# Designing a minibinder for a Cicadellinae poly [ADP-ribose] polymerase

The target is poly [ADP-ribose] polymerase from Cicadellinae, possibly a single domain of it: MAELLKVLEKENRNKSEESFTKVLHMEKEYVEDLIHKTMPKLEFSCVKKVNNNFLEGMYLLTKQEYLARNGFCEEMNLLHVTSQSNVEPIVKDNLNWRKVVRQVYGPGTYFSNDARYANSLCSPLCGEKRAFLVCKVLVAVSSHFAQSNVPPSPIDTLILDSGRIVVKYADNEFLPLFVAYYDYKSQV

The starting binder is: FVEKLRRRNLPAPSVVREFSEKEVSESVIEEFAEGLSIKDLKIYKTRSELYILILKVFINRRPNAKKNIKLLKTILKVIKEELKKKS

The two are predicted to dock like this:
């Protein structure tokens, strides 16, 4: 509750339309270190910090519902890879699983703790101009068993392969925090 | 449709999105609420109130905010009526 009210007060104080704000040196290092764990030679053209108080408010509303239902929740910082052309819609309106054609573990939003793995899943449709999204992701009741469709209630998250595959099935259960832009033609 | 939504136990914003995209009638909202426990009705009431608060802050910046506030007010009306019946 207090976090949500602070975000709303921040929005009322500063109604910027800018999708990005200043990234601190330590934040940039954190993002780069996270990705370099499995792609140590990857070079970024830039790293940006997402600025979207609406999406943050919606995430915090969803977090409060998790706490009301389960008495607890966890937050994981996870990766999603997309083409650079998709970044602007995502930072404005969030990731939207309804726009994805193939989803092996059901209709949901797919994340990874492994940058190399996430990059490999970005099919030929992503092309060479790519971006990592670093997202905060809510988790309360997880399943660790593969299945081809949405898990039954009360499961909110699928976690496979020690977090290499993490799937969310509802809106606003994740929040884009940072974007790291890169070119992936060096592997051809 | 309604039965699938209840079984998924979706967060309130996700339910509102589904209702908005399918342009559901008030009778569909009533059917949804009738199948909820008192605990779940109270959760949806509080979440709907908070969602309206968020949308009011963003009223001039999010193009669907007015539409979603109207929908949420209908949802709140239905939830309050159902709570009264079940109490």

Every structure and outcome here reflects how a model sees the interface, and none is a laboratory measurement.

## A12I

What happens when Ala12, in the binder's second helix, becomes isoleucine? The edit is predicted to improve binding. Both residues hydrogen-bond to target Glu65 through their backbone, so the contacts do not explain the gain. This mutant becomes the template, the best design so far and the one on which the next edits are made.

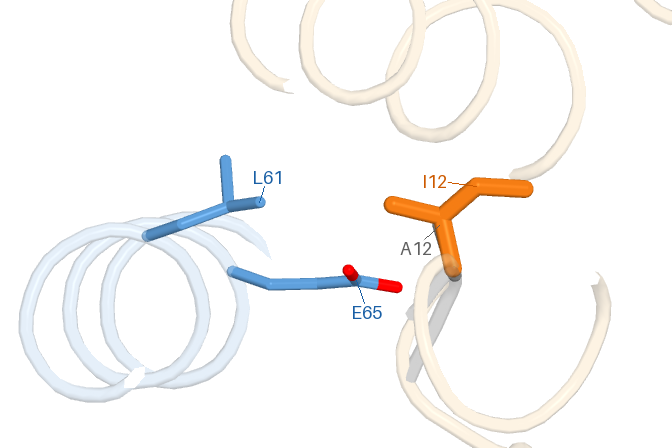
A12I beside target Leu61 and Glu65, with the old side chain gray, the new one orange and target residues blue. Only one of the repeated predictions is pictured each time, with dashes for its possible hydrogen bonds; the text follows the consensus of the predictions, so the two can differ.

## N9Q and Y44F

How does the binder fare with glutamine at loop position 9 and phenylalanine at position 44, in its fourth helix? The pair is expected to reduce affinity, and the template stays. Asn9 only grazes target Arg69 and Ser153, whereas the longer Gln9 hydrogen-bonds to Ser153. Binder Leu10 also gains contact with target Ala170. Phe44, however, lacks the hydroxyl of Tyr44 and loses its hydrogen bond to target Arg69. That loss may outweigh the gains, though neither edit is tested alone.

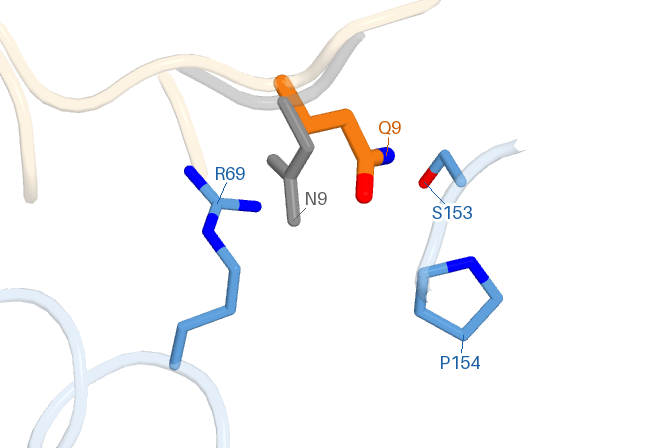
N9Q with target Arg69, Ser153 and Pro154.

## I43Y and F58L

What if the fourth helix gains an aromatic ring at position 43 and gives one up at 58? This mutant is far less likely to bind, by the model, and is set aside. Ile43 lies against target Glu65, Ala68 and Arg69, while Tyr43 keeps only Glu65, adding a hydrogen bond to it. Leu58 retains the contacts of Phe58 with target Glu11 and Phe54 but trades Asn53 for Leu8.

Binder Arg8 and Leu10 find new partners, while Pro11, Ile12 and Pro13 lose contacts with target Thr62, Glu65 and Leu61, respectively. The bulky tyrosine may unsettle this stretch, but the leucine could share the blame.

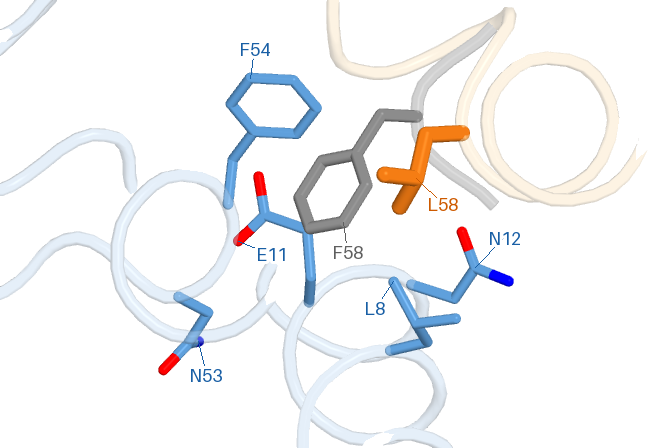
F58L among target Leu8, Glu11, Asn53 and Phe54.

## I54D

What does aspartate do in place of Ile54, in the fourth helix? It is predicted to weaken binding severely, so the template is unchanged. Ile54 nestles among target Leu4, Leu8, Phe54, Met58 and Leu61, and with aspartate the model cannot place the binder reliably. The likely reason is that a carboxylate buried here must shed its water without finding a polar partner.

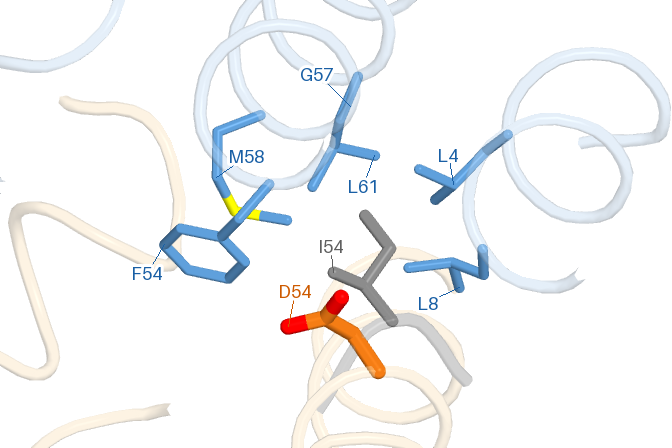
I54D amid target Leu4, Leu8, Phe54, Met58 and Leu61.

## L50F

How does phenylalanine compare with Leu50, one helical turn earlier? Predicted binding is about the same, and the template keeps leucine. Leu50 touches target Met1 and Leu61, while the ring touches Met1 and Leu4. Exchanging one hydrophobic neighbor for another seems an even trade.

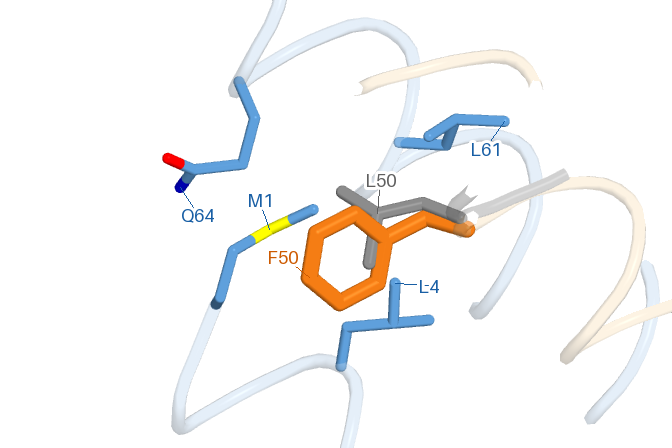
L50F near target Met1, Leu4 and Leu61.

## Y51E

What follows when neighboring Tyr51 becomes glutamate? Expected affinity hardly moves, and the edit is not adopted. Both side chains rest against target Met58 and Leu61. Glutamate's methylene groups may preserve that contact while its charge reaches water, an escape that aspartate at binder position 54 presumably lacks.

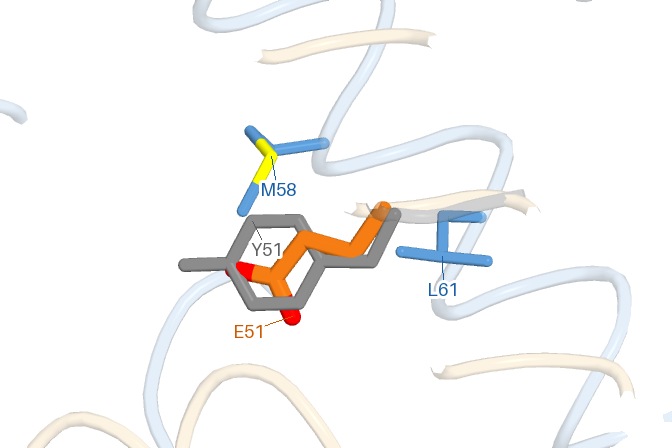
Y51E beside target Met58 and Leu61.

## R17Y and Y44Q

What comes of tyrosine at position 17, in the second helix, together with glutamine at 44? The combination is predicted to impair binding and is dropped. Arg17 forms a salt bridge with target Asp171 while lying against the like-charged target Arg98. Tyr17 keeps the Arg98 contact and removes the repulsion, but forfeits the bridge.

Gln44 hydrogen-bonds to target Glu65 instead of Arg69, and binder Ile43 loses touch with Glu65, although binder Arg8 and Pro11 gain contacts. As with Y44F, the bond from Tyr44 to target Arg69 is gone, a suggestive pattern that these paired edits cannot confirm as the cause.

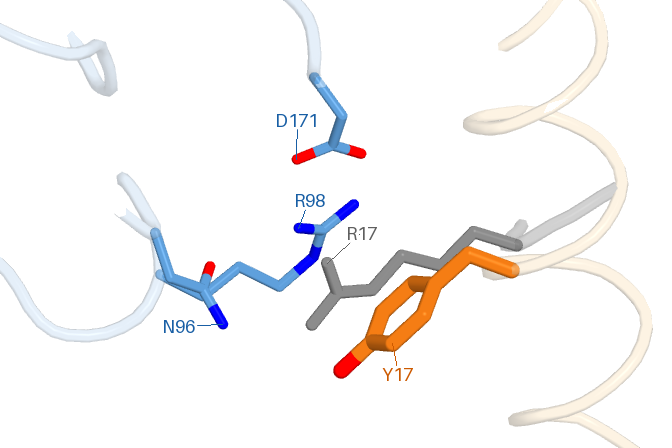
R17Y with target Asn96, Arg98 and Asp171.

## P13G and S27E

What is the effect of glycine at position 13, in the second helix, with glutamate at 27, in the third? Together they are predicted to strengthen binding, and both enter the template. Pro13 sits against target Met58 and Leu61, whereas Gly13 merely brushes Met58 and Asn172. Its binder neighbors gain contacts, Pro11 with target Ala170 and Ile12 with target Leu61, so removing the rigid ring may let this segment settle closer. Neither Ser27 nor Glu27 has a lasting target contact, but the credit cannot be divided between the edits.

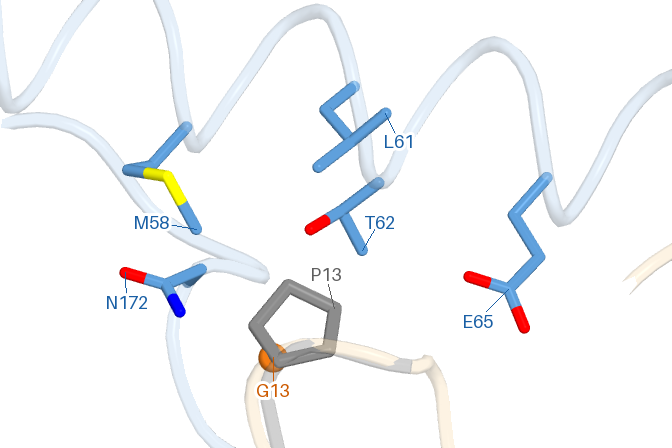
P13G near target Met58, Leu61, Thr62, Glu65 and Asn172.

## E23N

What happens when Glu23, in a binder loop, becomes asparagine? The model finds the mutant about as likely to bind as the template, which stays. Neither residue engages the target consistently, so the lost charge probably matters little.

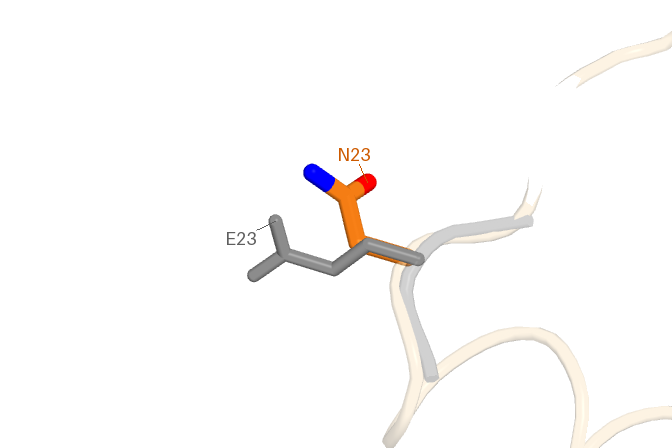
E23N, with no target residue close enough to be drawn.

## K39W

How does tryptophan fare in place of Lys39, in the fourth helix? It leaves predicted affinity essentially unchanged and is not retained. Lys39 skims target Ala68 and Arg69, while Trp39 leans against Arg69. Aromatic rings often pair well with arginine, but this added contact brings no evident benefit.

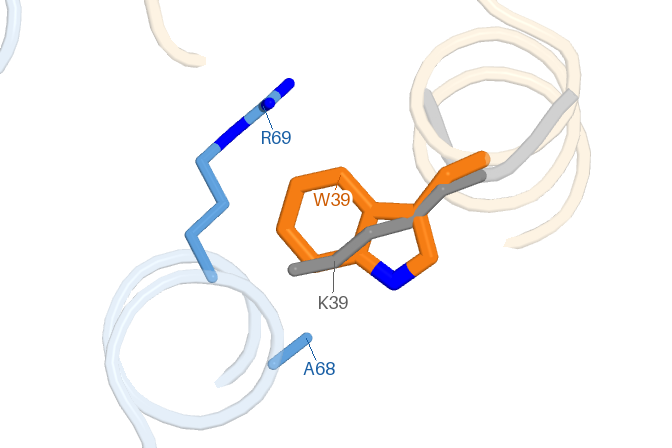
K39W beside target Ala68 and Arg69.

## P11R and R47T

What if loop residue Pro11 becomes arginine while Arg47, in the fourth helix, becomes threonine? Binding is predicted to stay about level, so neither edit is kept. Arg11 preserves proline's contacts with target Thr62 and Tyr66, swaps Ala170 for Glu65 and forms a salt bridge with Glu173, but brings its charge near Arg69. The shorter Thr47 still touches target Leu61 and Glu65 but loses arginine's hydrogen bond to Gln64. Contacts also shift at binder positions 7 to 9, and gains and losses may simply cancel.

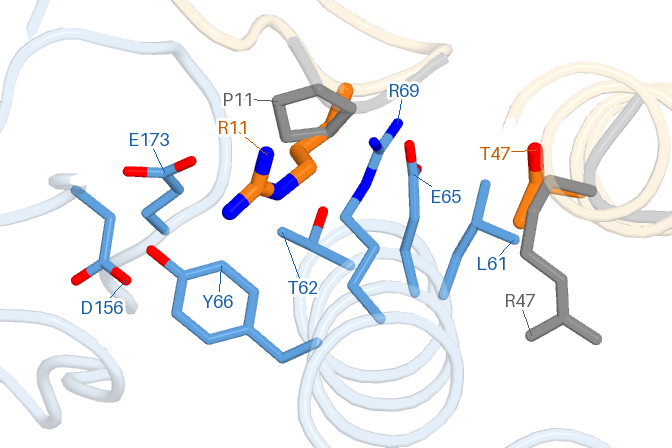
P11R and R47T with target Leu61, Thr62, Glu65, Tyr66, Arg69 and Glu173.

## I12Y

How does tyrosine compare with the isoleucine now at position 12? Expected affinity is much the same, and isoleucine remains. Tyr12 keeps the backbone hydrogen bond to target Glu65 but loses the Leu61 contact. Nearby, binder Asn9 moves from target Arg69 to Ser153, Arg7 loses its bond to Ser153, and Arg8 and Leu10 gain contacts. The segment seems to accommodate the ring by rearranging.

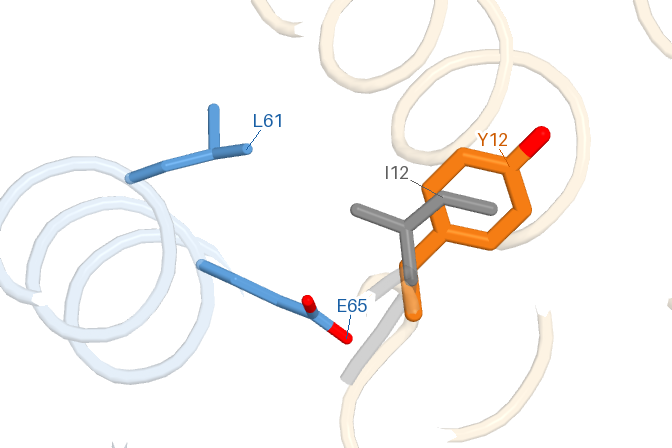
I12Y beside target Leu61 and Glu65.

## R17A

What does trimming Arg17 to alanine do? It is predicted neither to improve nor to impair binding, and the template keeps arginine. Ala17 scarcely reaches the target, so the salt bridge with Asp171 and the repulsion from Arg98 vanish together, perhaps offsetting each other. The lost bridge alone is therefore a doubtful explanation for the result of R17Y with Y44Q, although the template has since changed.

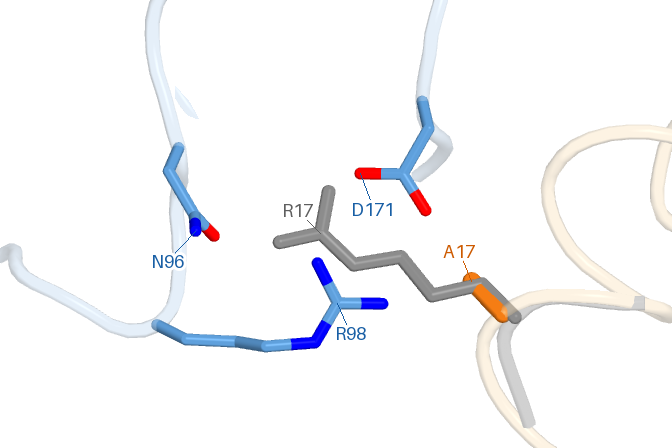
R17A with target Asn96, Arg98 and Asp171.

## E21M and F58L

What results from methionine at position 21, in the second helix, paired with leucine at 58? This mutant is less likely to bind, by the model, and the template stands. Met21 still touches target Arg98 but cannot form the salt bridge that Glu21 makes. Leu58 meets the same target residues as Phe58: Glu11, Asn53 and Phe54. Binder Arg61 gains contact with target Glu11, while Ile43 loses target Ala68 and Ile54 loses target Leu8. The missing bridge, a looser fit around the smaller leucine, or both could be responsible.

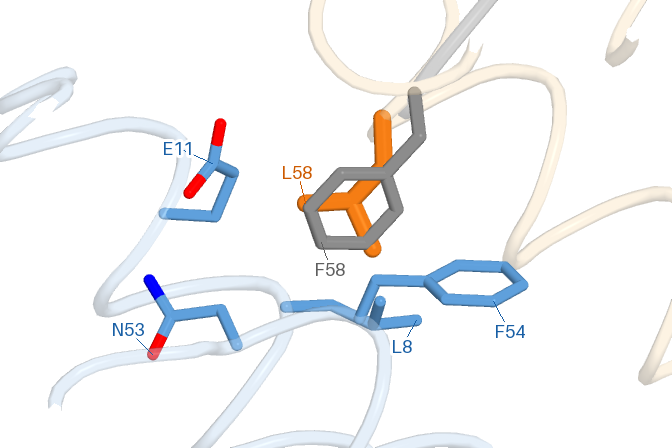
F58L with target Leu8, Glu11, Asn53 and Phe54.

## R7K

What changes when lysine replaces Arg7, in the first helix? Predicted binding holds roughly steady, and the edit is left out. Arg7 makes a backbone hydrogen bond to target Ser153, which Lys7 only grazes. The positive charge is preserved, and the bond appears dispensable.

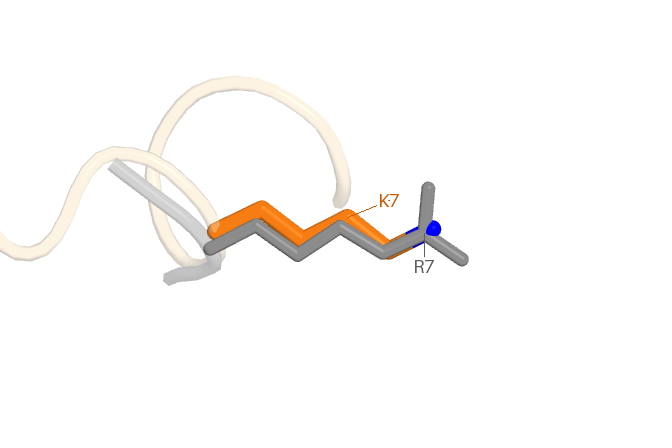
R7K, with no target residue close enough to be drawn.

## R47Y

How does the binder fare with tyrosine in place of Arg47? The edit is expected to enhance affinity and joins the template. Arg47 touches target Leu61 and Glu65 and hydrogen-bonds to Gln64. Tyr47 spreads across Leu61, Gln64, Glu65 and Ala68 and hydrogen-bonds to the backbone of Gln64. Binder Ile12 shifts from target Leu61 to Glu65, which binder Ile43 releases. The broad ring probably covers this face of the target helix better, with its hydroxyl providing a polar anchor.

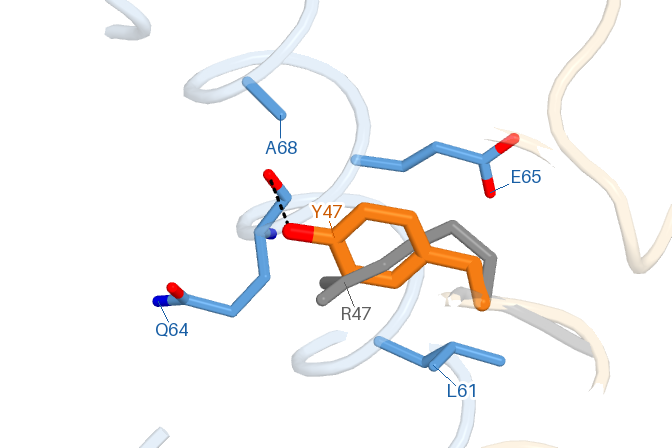
R47Y with target Leu61, Gln64, Glu65 and Ala68.

## The resulting design

The best design carries A12I, P13G, S27E and R47Y. Its modelled interface is confident, and it is predicted to bind far better than the starting binder.

Its sequence is: FVEKLRRRNLPIGSVVREFSEKEVSEEVIEEFAEGLSIKDLKIYKTYSELYILILKVFINRRPNAKKNIKLLKTILKVIKEELKKKS

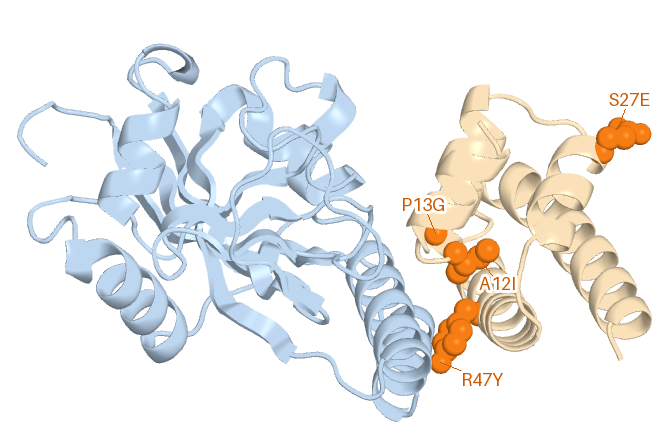
The final complex, with the target pale blue, the binder pale orange and side chains that differ from the start as orange spheres.

## What this target wants from a binder

The predictions favor a hydrophobic face on the binder's fourth helix, centered on Ile54 and set against target Leu4, Leu8, Phe54, Met58 and Leu61. Binder Leu50, Tyr51, Leu53, Leu55, Val57 and Phe58 surround it, with phenylalanine tolerated at 50 and glutamate at 51. At binder position 47, the model prefers tyrosine to arginine. In the second helix, it favors isoleucine over alanine at 12, with tyrosine comparable to isoleucine, and glycine at 13 when paired with glutamate at 27.

Charged residues complete the modelled interface. Binder Glu18 and Glu21 pair with target Arg98, binder Arg61 with target Glu11, and binder Arg62 with target Asp93, though none is tested alone. Binder positions 7, 17, 23 and 39 appear more forgiving.

Above all, the predictions argue against burying a charge such as aspartate at binder position 54. They also advise caution in replacing binder Glu21, Ile43, Tyr44 or Phe58, although that evidence comes only from paired edits.